# Fitting a nanobody to a DUF1858 protein

The surface this nanobody covers is a mostly helical patch with a neighboring loop, where hydrophobic side chains lie beside a few positive charges. It belongs to a DUF1858 domain-containing protein from Alphaproteobacteria. All structures and binding changes here are computed rather than measured, reflecting how a structure prediction model scores each variant's interface.

Target: MRAPRLNDPDLPLADIMTHWPKTIPVFIRRRMLCVGCLVSPIHTVADACAEYQLDEDMFLEELRQAAGLS

Starting nanobody: DVQLVESGGGLVNPGGSLRLSCAASGRNLEDHLFGWFRQAPGKEREFVVAIVLAVVLKDAVSLEGRFTISRDNAKNTVYLQINSLRPEDTAVYYCASVDPEDIDSLKDSGEYDYWGQGTLVTVSS

Numbering is sequential along each chain, not by an antibody scheme. Initially, the nanobody's CDR2 loop covers target A14, M17, I24, I28 and L33, CDR1 touches target I28, and CDR3 runs along the target from T18 to R29. Each candidate is compared with the baseline, the best design so far.

## V55->W + D104->Y

Together, V55->W + D104->Y leave predicted affinity about unchanged and are not kept. In CDR2, tryptophan retains target M17 but trades A14 and L33 for L13 and a hydrogen bond to the M32 backbone. In CDR3, tyrosine touches target K22 without aspartate's salt bridge. Gains and losses may cancel.

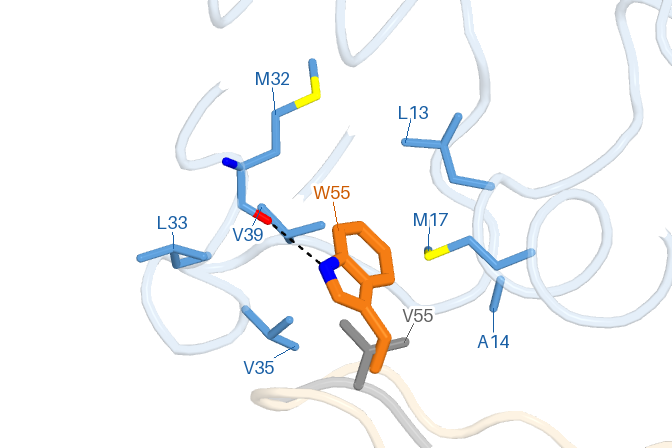
V55->W, with the old side chain gray, the new one orange, and target residues including L13, M17 and M32 blue. Each close-up shows one of several predicted models, with close polar atoms joined by dashes; some don't hold up in repeat predictions, and the text doesn't count them.

## L57->R

The CDR2 substitution L57->R is expected to reduce affinity sharply. Leucine rests against target M17, while the arginine variant cannot be placed reliably. A charge probably suits this hydrophobic spot poorly.

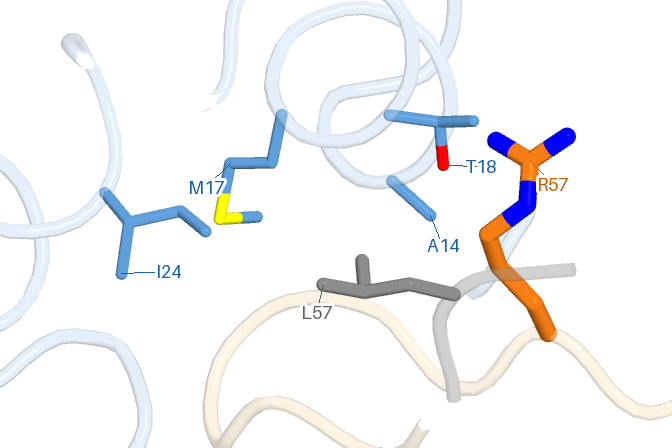
L57->R overlaid on the baseline pose, near target M17 and T18.

## L106->Y

In CDR3, L106->Y underperforms in silico. Tyrosine keeps leucine's contacts with target T18 and P21 and adds a hydrogen bond to the T18 backbone. However, target L33 loses its backbone hydrogen bond with binder A54 and its contact with binder V55, suggesting that the larger ring shifts the nanobody.

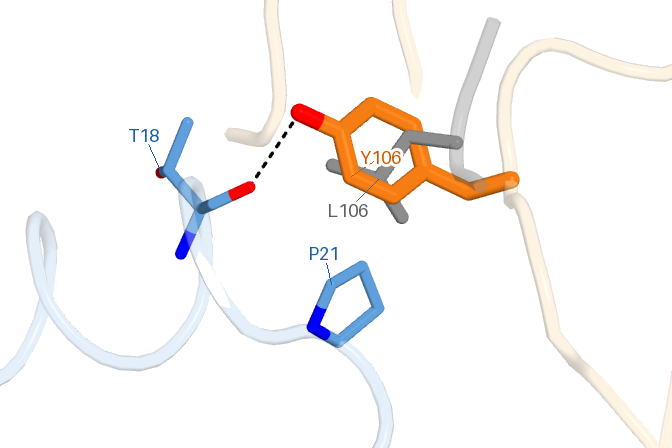
L106->Y beside target T18 and P21.

## D31->Y + I103->P

The pair D31->Y + I103->P is far inferior by the score. In the baseline, CDR1's D31 meets target I28 and CDR3's I103 grazes target P21 and K22. The variant has no dependable pose. Proline might distort CDR3, but either substitution could be responsible.

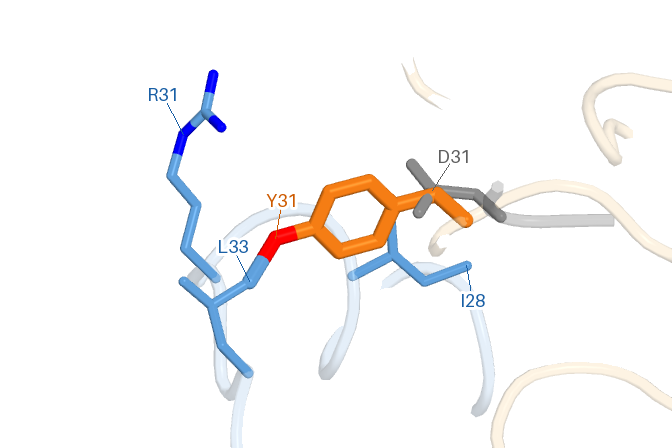
D31->Y with target I28, R31 and L33.

## V55->K

V55->K is expected to reduce affinity. Lysine keeps valine's contacts with target A14 and M17 but loses L33, and binder A54's backbone hydrogen bond also disappears. This nonpolar site seems to prefer an uncharged partner.

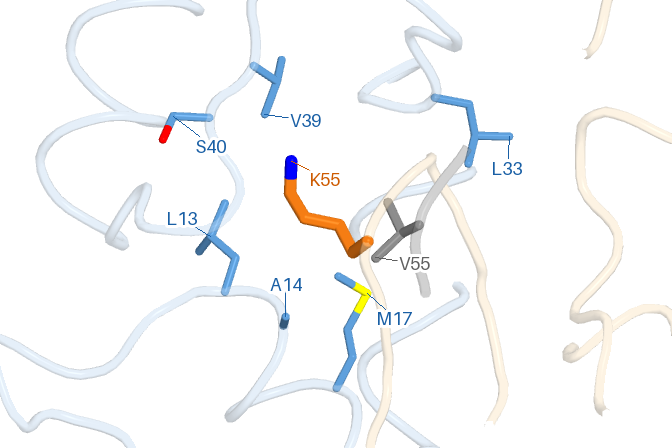
V55->K among target A14, M17 and L33.

## L57->F + E101->F

With L57->F + E101->F, the candidate underperforms in silico. Binder F57 extends beyond target M17 to T18 and I24. In CDR3, F101 keeps target P25 and adds I28, but forfeits glutamate's salt bridge to R29. Broader packing does not ensure a better prediction, though neither ring can be blamed individually.

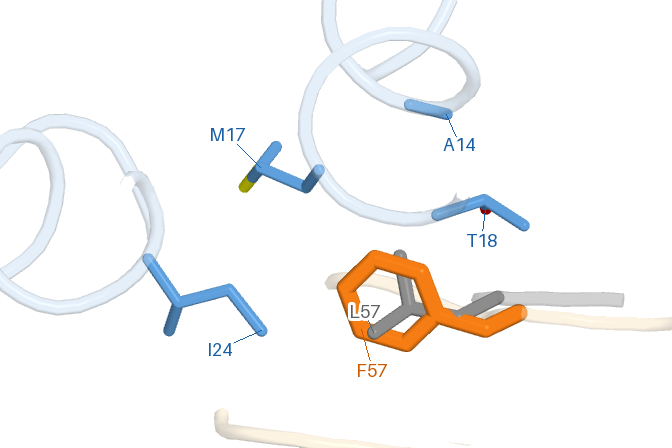
L57->F near target M17, T18 and I24.

## I103->F

By the score, I103->F is inferior. Where isoleucine only brushes the target, phenylalanine presses against P21 and I24. Meanwhile the binder loses A54's hydrogen bond, D104's salt bridge and V55's contact with target L33, so the added bulk may disturb the wider fit.

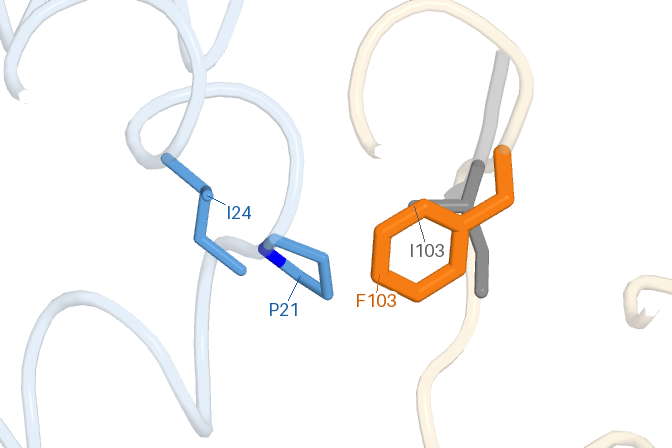
I103->F beside target P21 and I24.

## L57->Q + D104->M

Combining L57->Q + D104->M is expected to reduce affinity greatly. It replaces the leucine on target M17 and the aspartate paired with target K22, and no convincing complex emerges. Polarity at binder position 57 is a plausible cause, given the arginine result, but is not isolated here.

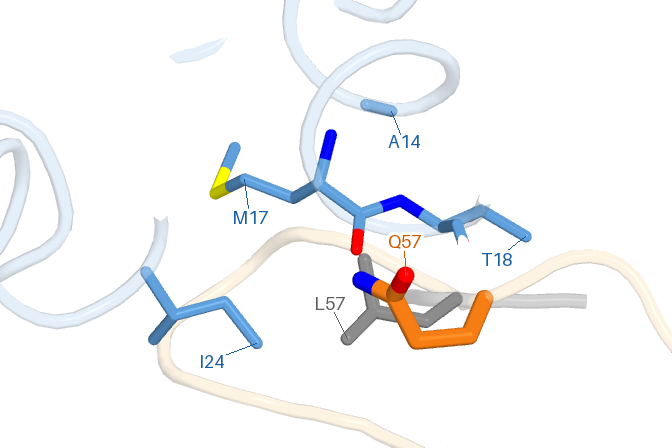
L57->Q superimposed on the baseline pose, near target M17 and T18.

## L53->W

In CDR2, L53->W scores about level with the baseline and is set aside. Tryptophan retains leucine's contacts with target I28 and L33 and reaches R31 and C34. Binder D31 gains a salt bridge to target R31, while binder A54 loses its hydrogen bond. The site apparently has room for a ring.

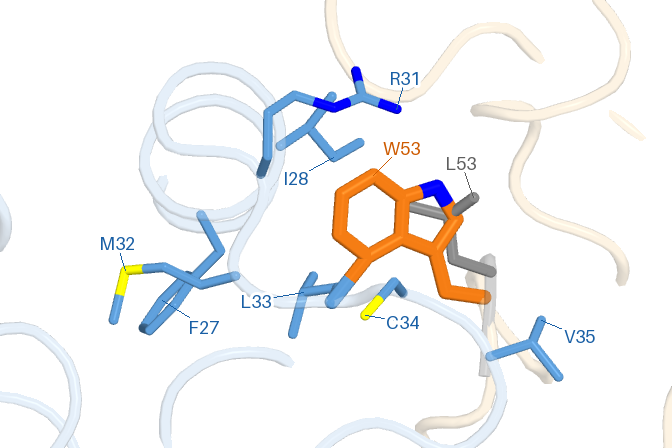
L53->W amid target I28, R31, L33 and C34.

## L53->F

L53->F is expected to enhance affinity and becomes the baseline. Phenylalanine keeps target I28 and L33 and adds C34. The gain comes despite the binder losing A54's hydrogen bond, D104's salt bridge and V55's contact with target L33, so those losses alone cannot explain the earlier setbacks. A single ring may fit this hydrophobic patch better than leucine or the bulkier tryptophan.

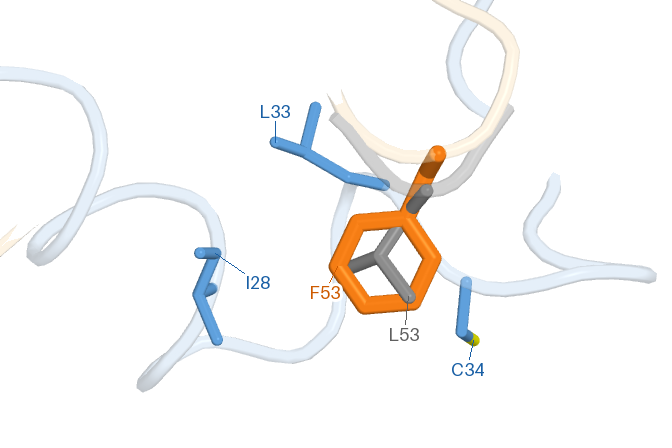
L53->F with target I28, L33 and C34.

## L33->I + D113->S

Added to the F53 baseline, L33->I + D113->S outperforms it in silico, and both substitutions carry forward. The binder's own L33, in CDR1, hardly reaches target I24, whereas isoleucine settles against it. CDR3 position 113 makes no stable target contact either way.

Elsewhere, binder D104 regains its salt bridge, binder P100 trades target I28 for P25, and binder D31 also leaves I28. Isoleucine's branching may improve the fit, but an indirect contribution from serine remains possible.

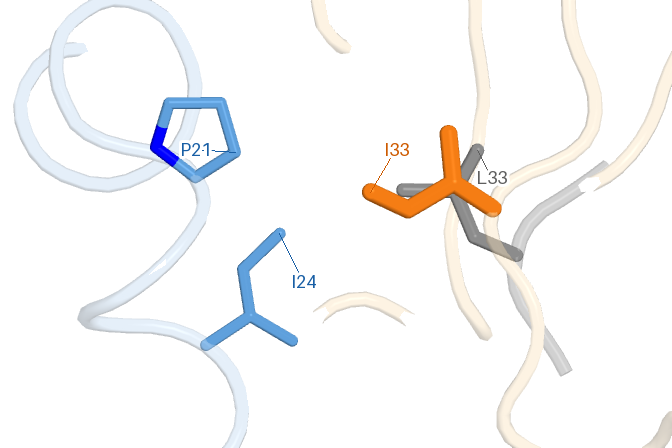
Binder L33->I near target P21 and I24.

## V52->K + I103->E

The candidate carrying V52->K + I103->E underperforms severely in silico. CDR2's V52 normally lies against target I24, with binder I103 skimming P21 and K22. The variant's placement is uncertain. Burying lysine could be costly, although the glutamate may also matter.

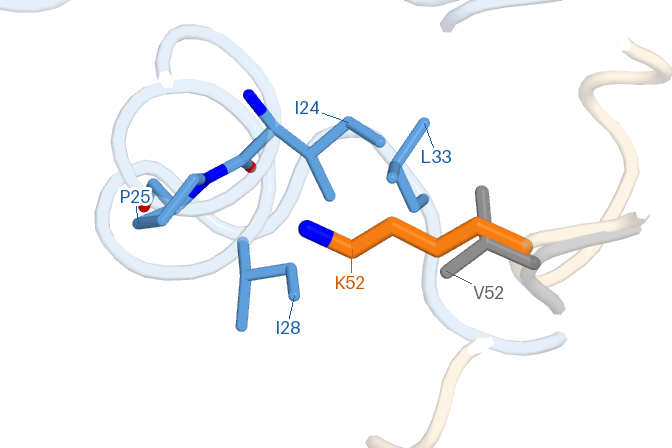
V52->K laid onto the baseline pose, near target I24, P25 and I28.

## F53->W + L57->R

For F53->W + L57->R, a large drop in affinity is expected. In this baseline, binder F53 covers target I28 and L33, and binder L57 covers M17 and T18. The variant yields no reliable arrangement, echoing L57->R alone and making arginine the likelier cause.

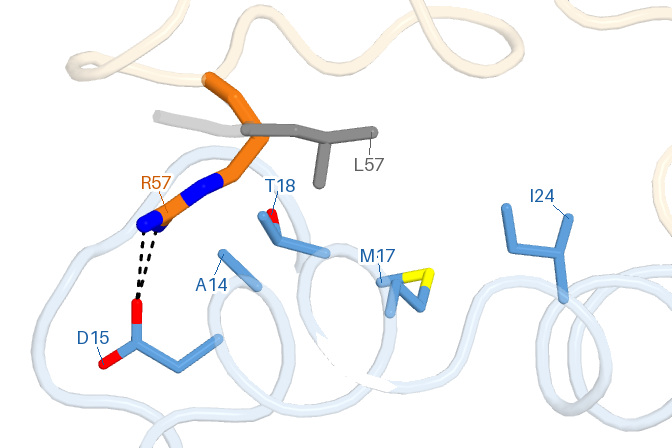
L57->R with target D15, M17 and T18.

## D104->E + S105->R

The CDR3 pair D104->E + S105->R makes little difference to the score and is not adopted. Glutamate still touches target K22 but loses the salt bridge, while arginine, like serine, only grazes target P21. That salt bridge again looks dispensable.

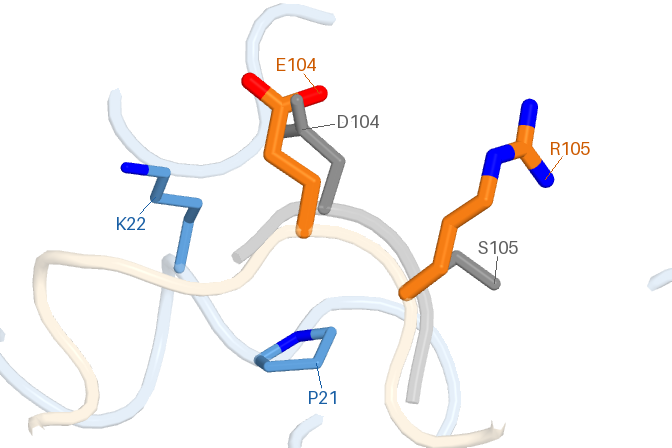
D104->E + S105->R beside target P21 and K22.

## F53->M + L57->Q

F53->M + L57->Q is markedly inferior by the score. It replaces the ring on target I28 and L33 and the leucine on M17 and T18, leaving no trustworthy pose. Either change could contribute, but every candidate with a polar residue at binder position 57 has fared similarly.

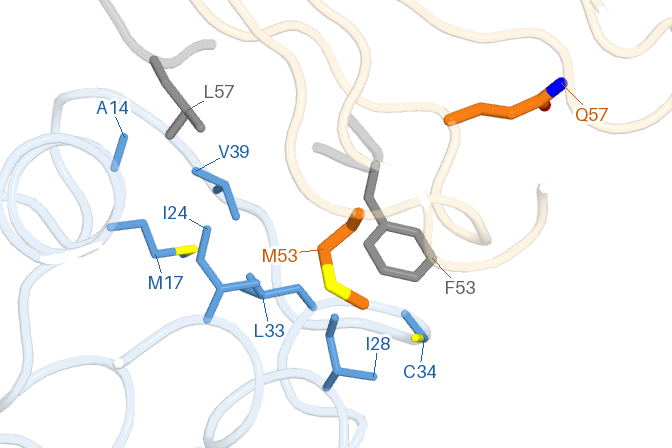
F53->M + L57->Q among target M17, I24, I28 and L33.

## E101->S

With E101->S, predicted affinity holds about steady, and the baseline stays. Glutamate by now contacts target P25 without its original bridge to R29. Serine only skims K22 and P25, while binder I103 gains packing against target P21. The long acidic side chain seems to contribute little.

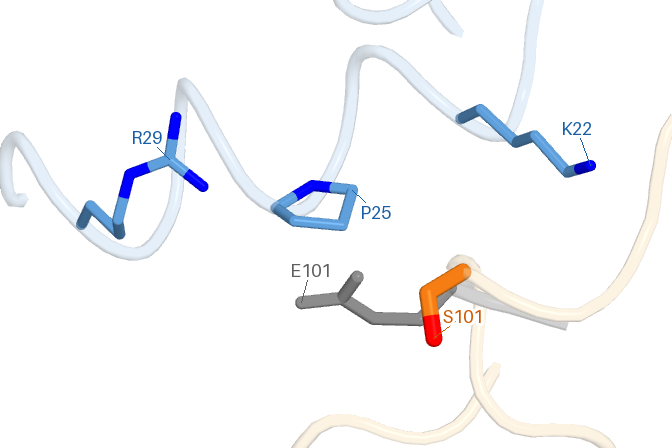
E101->S near target K22, P25 and R29.

## P100->F + L106->I

In CDR3, P100->F + L106->I is expected to reduce affinity steeply. Proline sits against target I24 and P25, and leucine against T18 and P21. Without a credible pose, the variant's contacts offer no explanation, though losing proline's compact, rigid shape is one possibility.

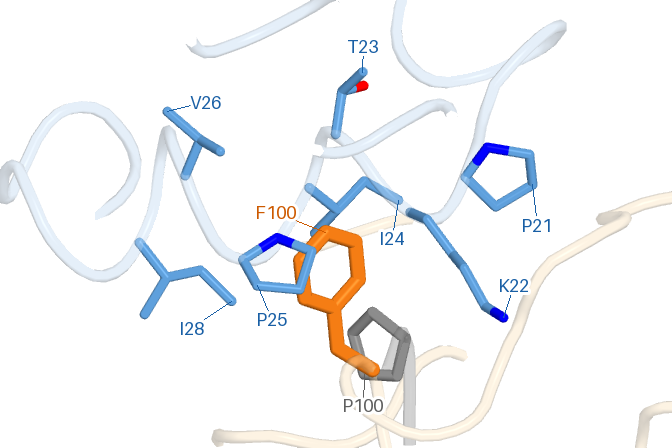
P100->F overlaid on the baseline pose, near target I24, P25 and I28.

## The resulting design

The best design carries L33->I + L53->F + D113->S. It is far superior to the start by the score, and its interface is predicted with moderate confidence.

Final nanobody: DVQLVESGGGLVNPGGSLRLSCAASGRNLEDHIFGWFRQAPGKEREFVVAIVFAVVLKDAVSLEGRFTISRDNAKNTVYLQINSLRPEDTAVYYCASVDPEDIDSLKDSGEYSYWGQGTLVTVSS

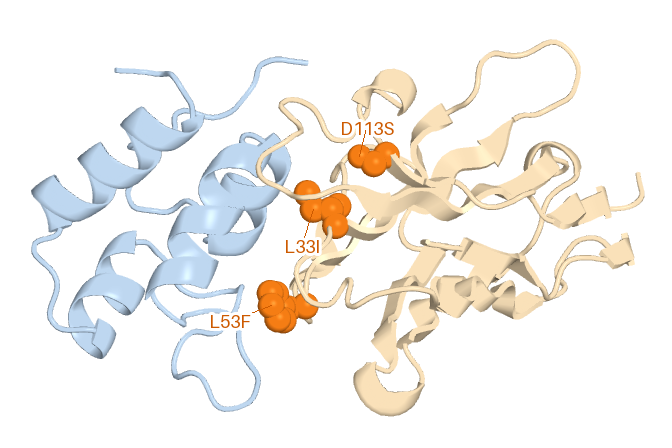
The final complex, with the target pale blue, the binder pale orange and the substituted side chains as orange spheres.

## What this target wants

The predictions favor closely fitted hydrophobic side chains. Binder I33, V52 and P100 gather around target I24, and phenylalanine is the best residue tried at position 53, against target I28 and L33. Binder V55 covers target A14, M17 and P41, while leucines at 57 and 106 span target M17, T18 and P21.

Salt bridges appear less important, with binder positions 101 and 104 tolerating some change. The predictions argue against lysine at 55, extra aromatic bulk at 103 or 106 and, most consistently, a charged or polar residue at 57. Keeping binder V52 and P100 also looks prudent, although that evidence comes only from paired substitutions.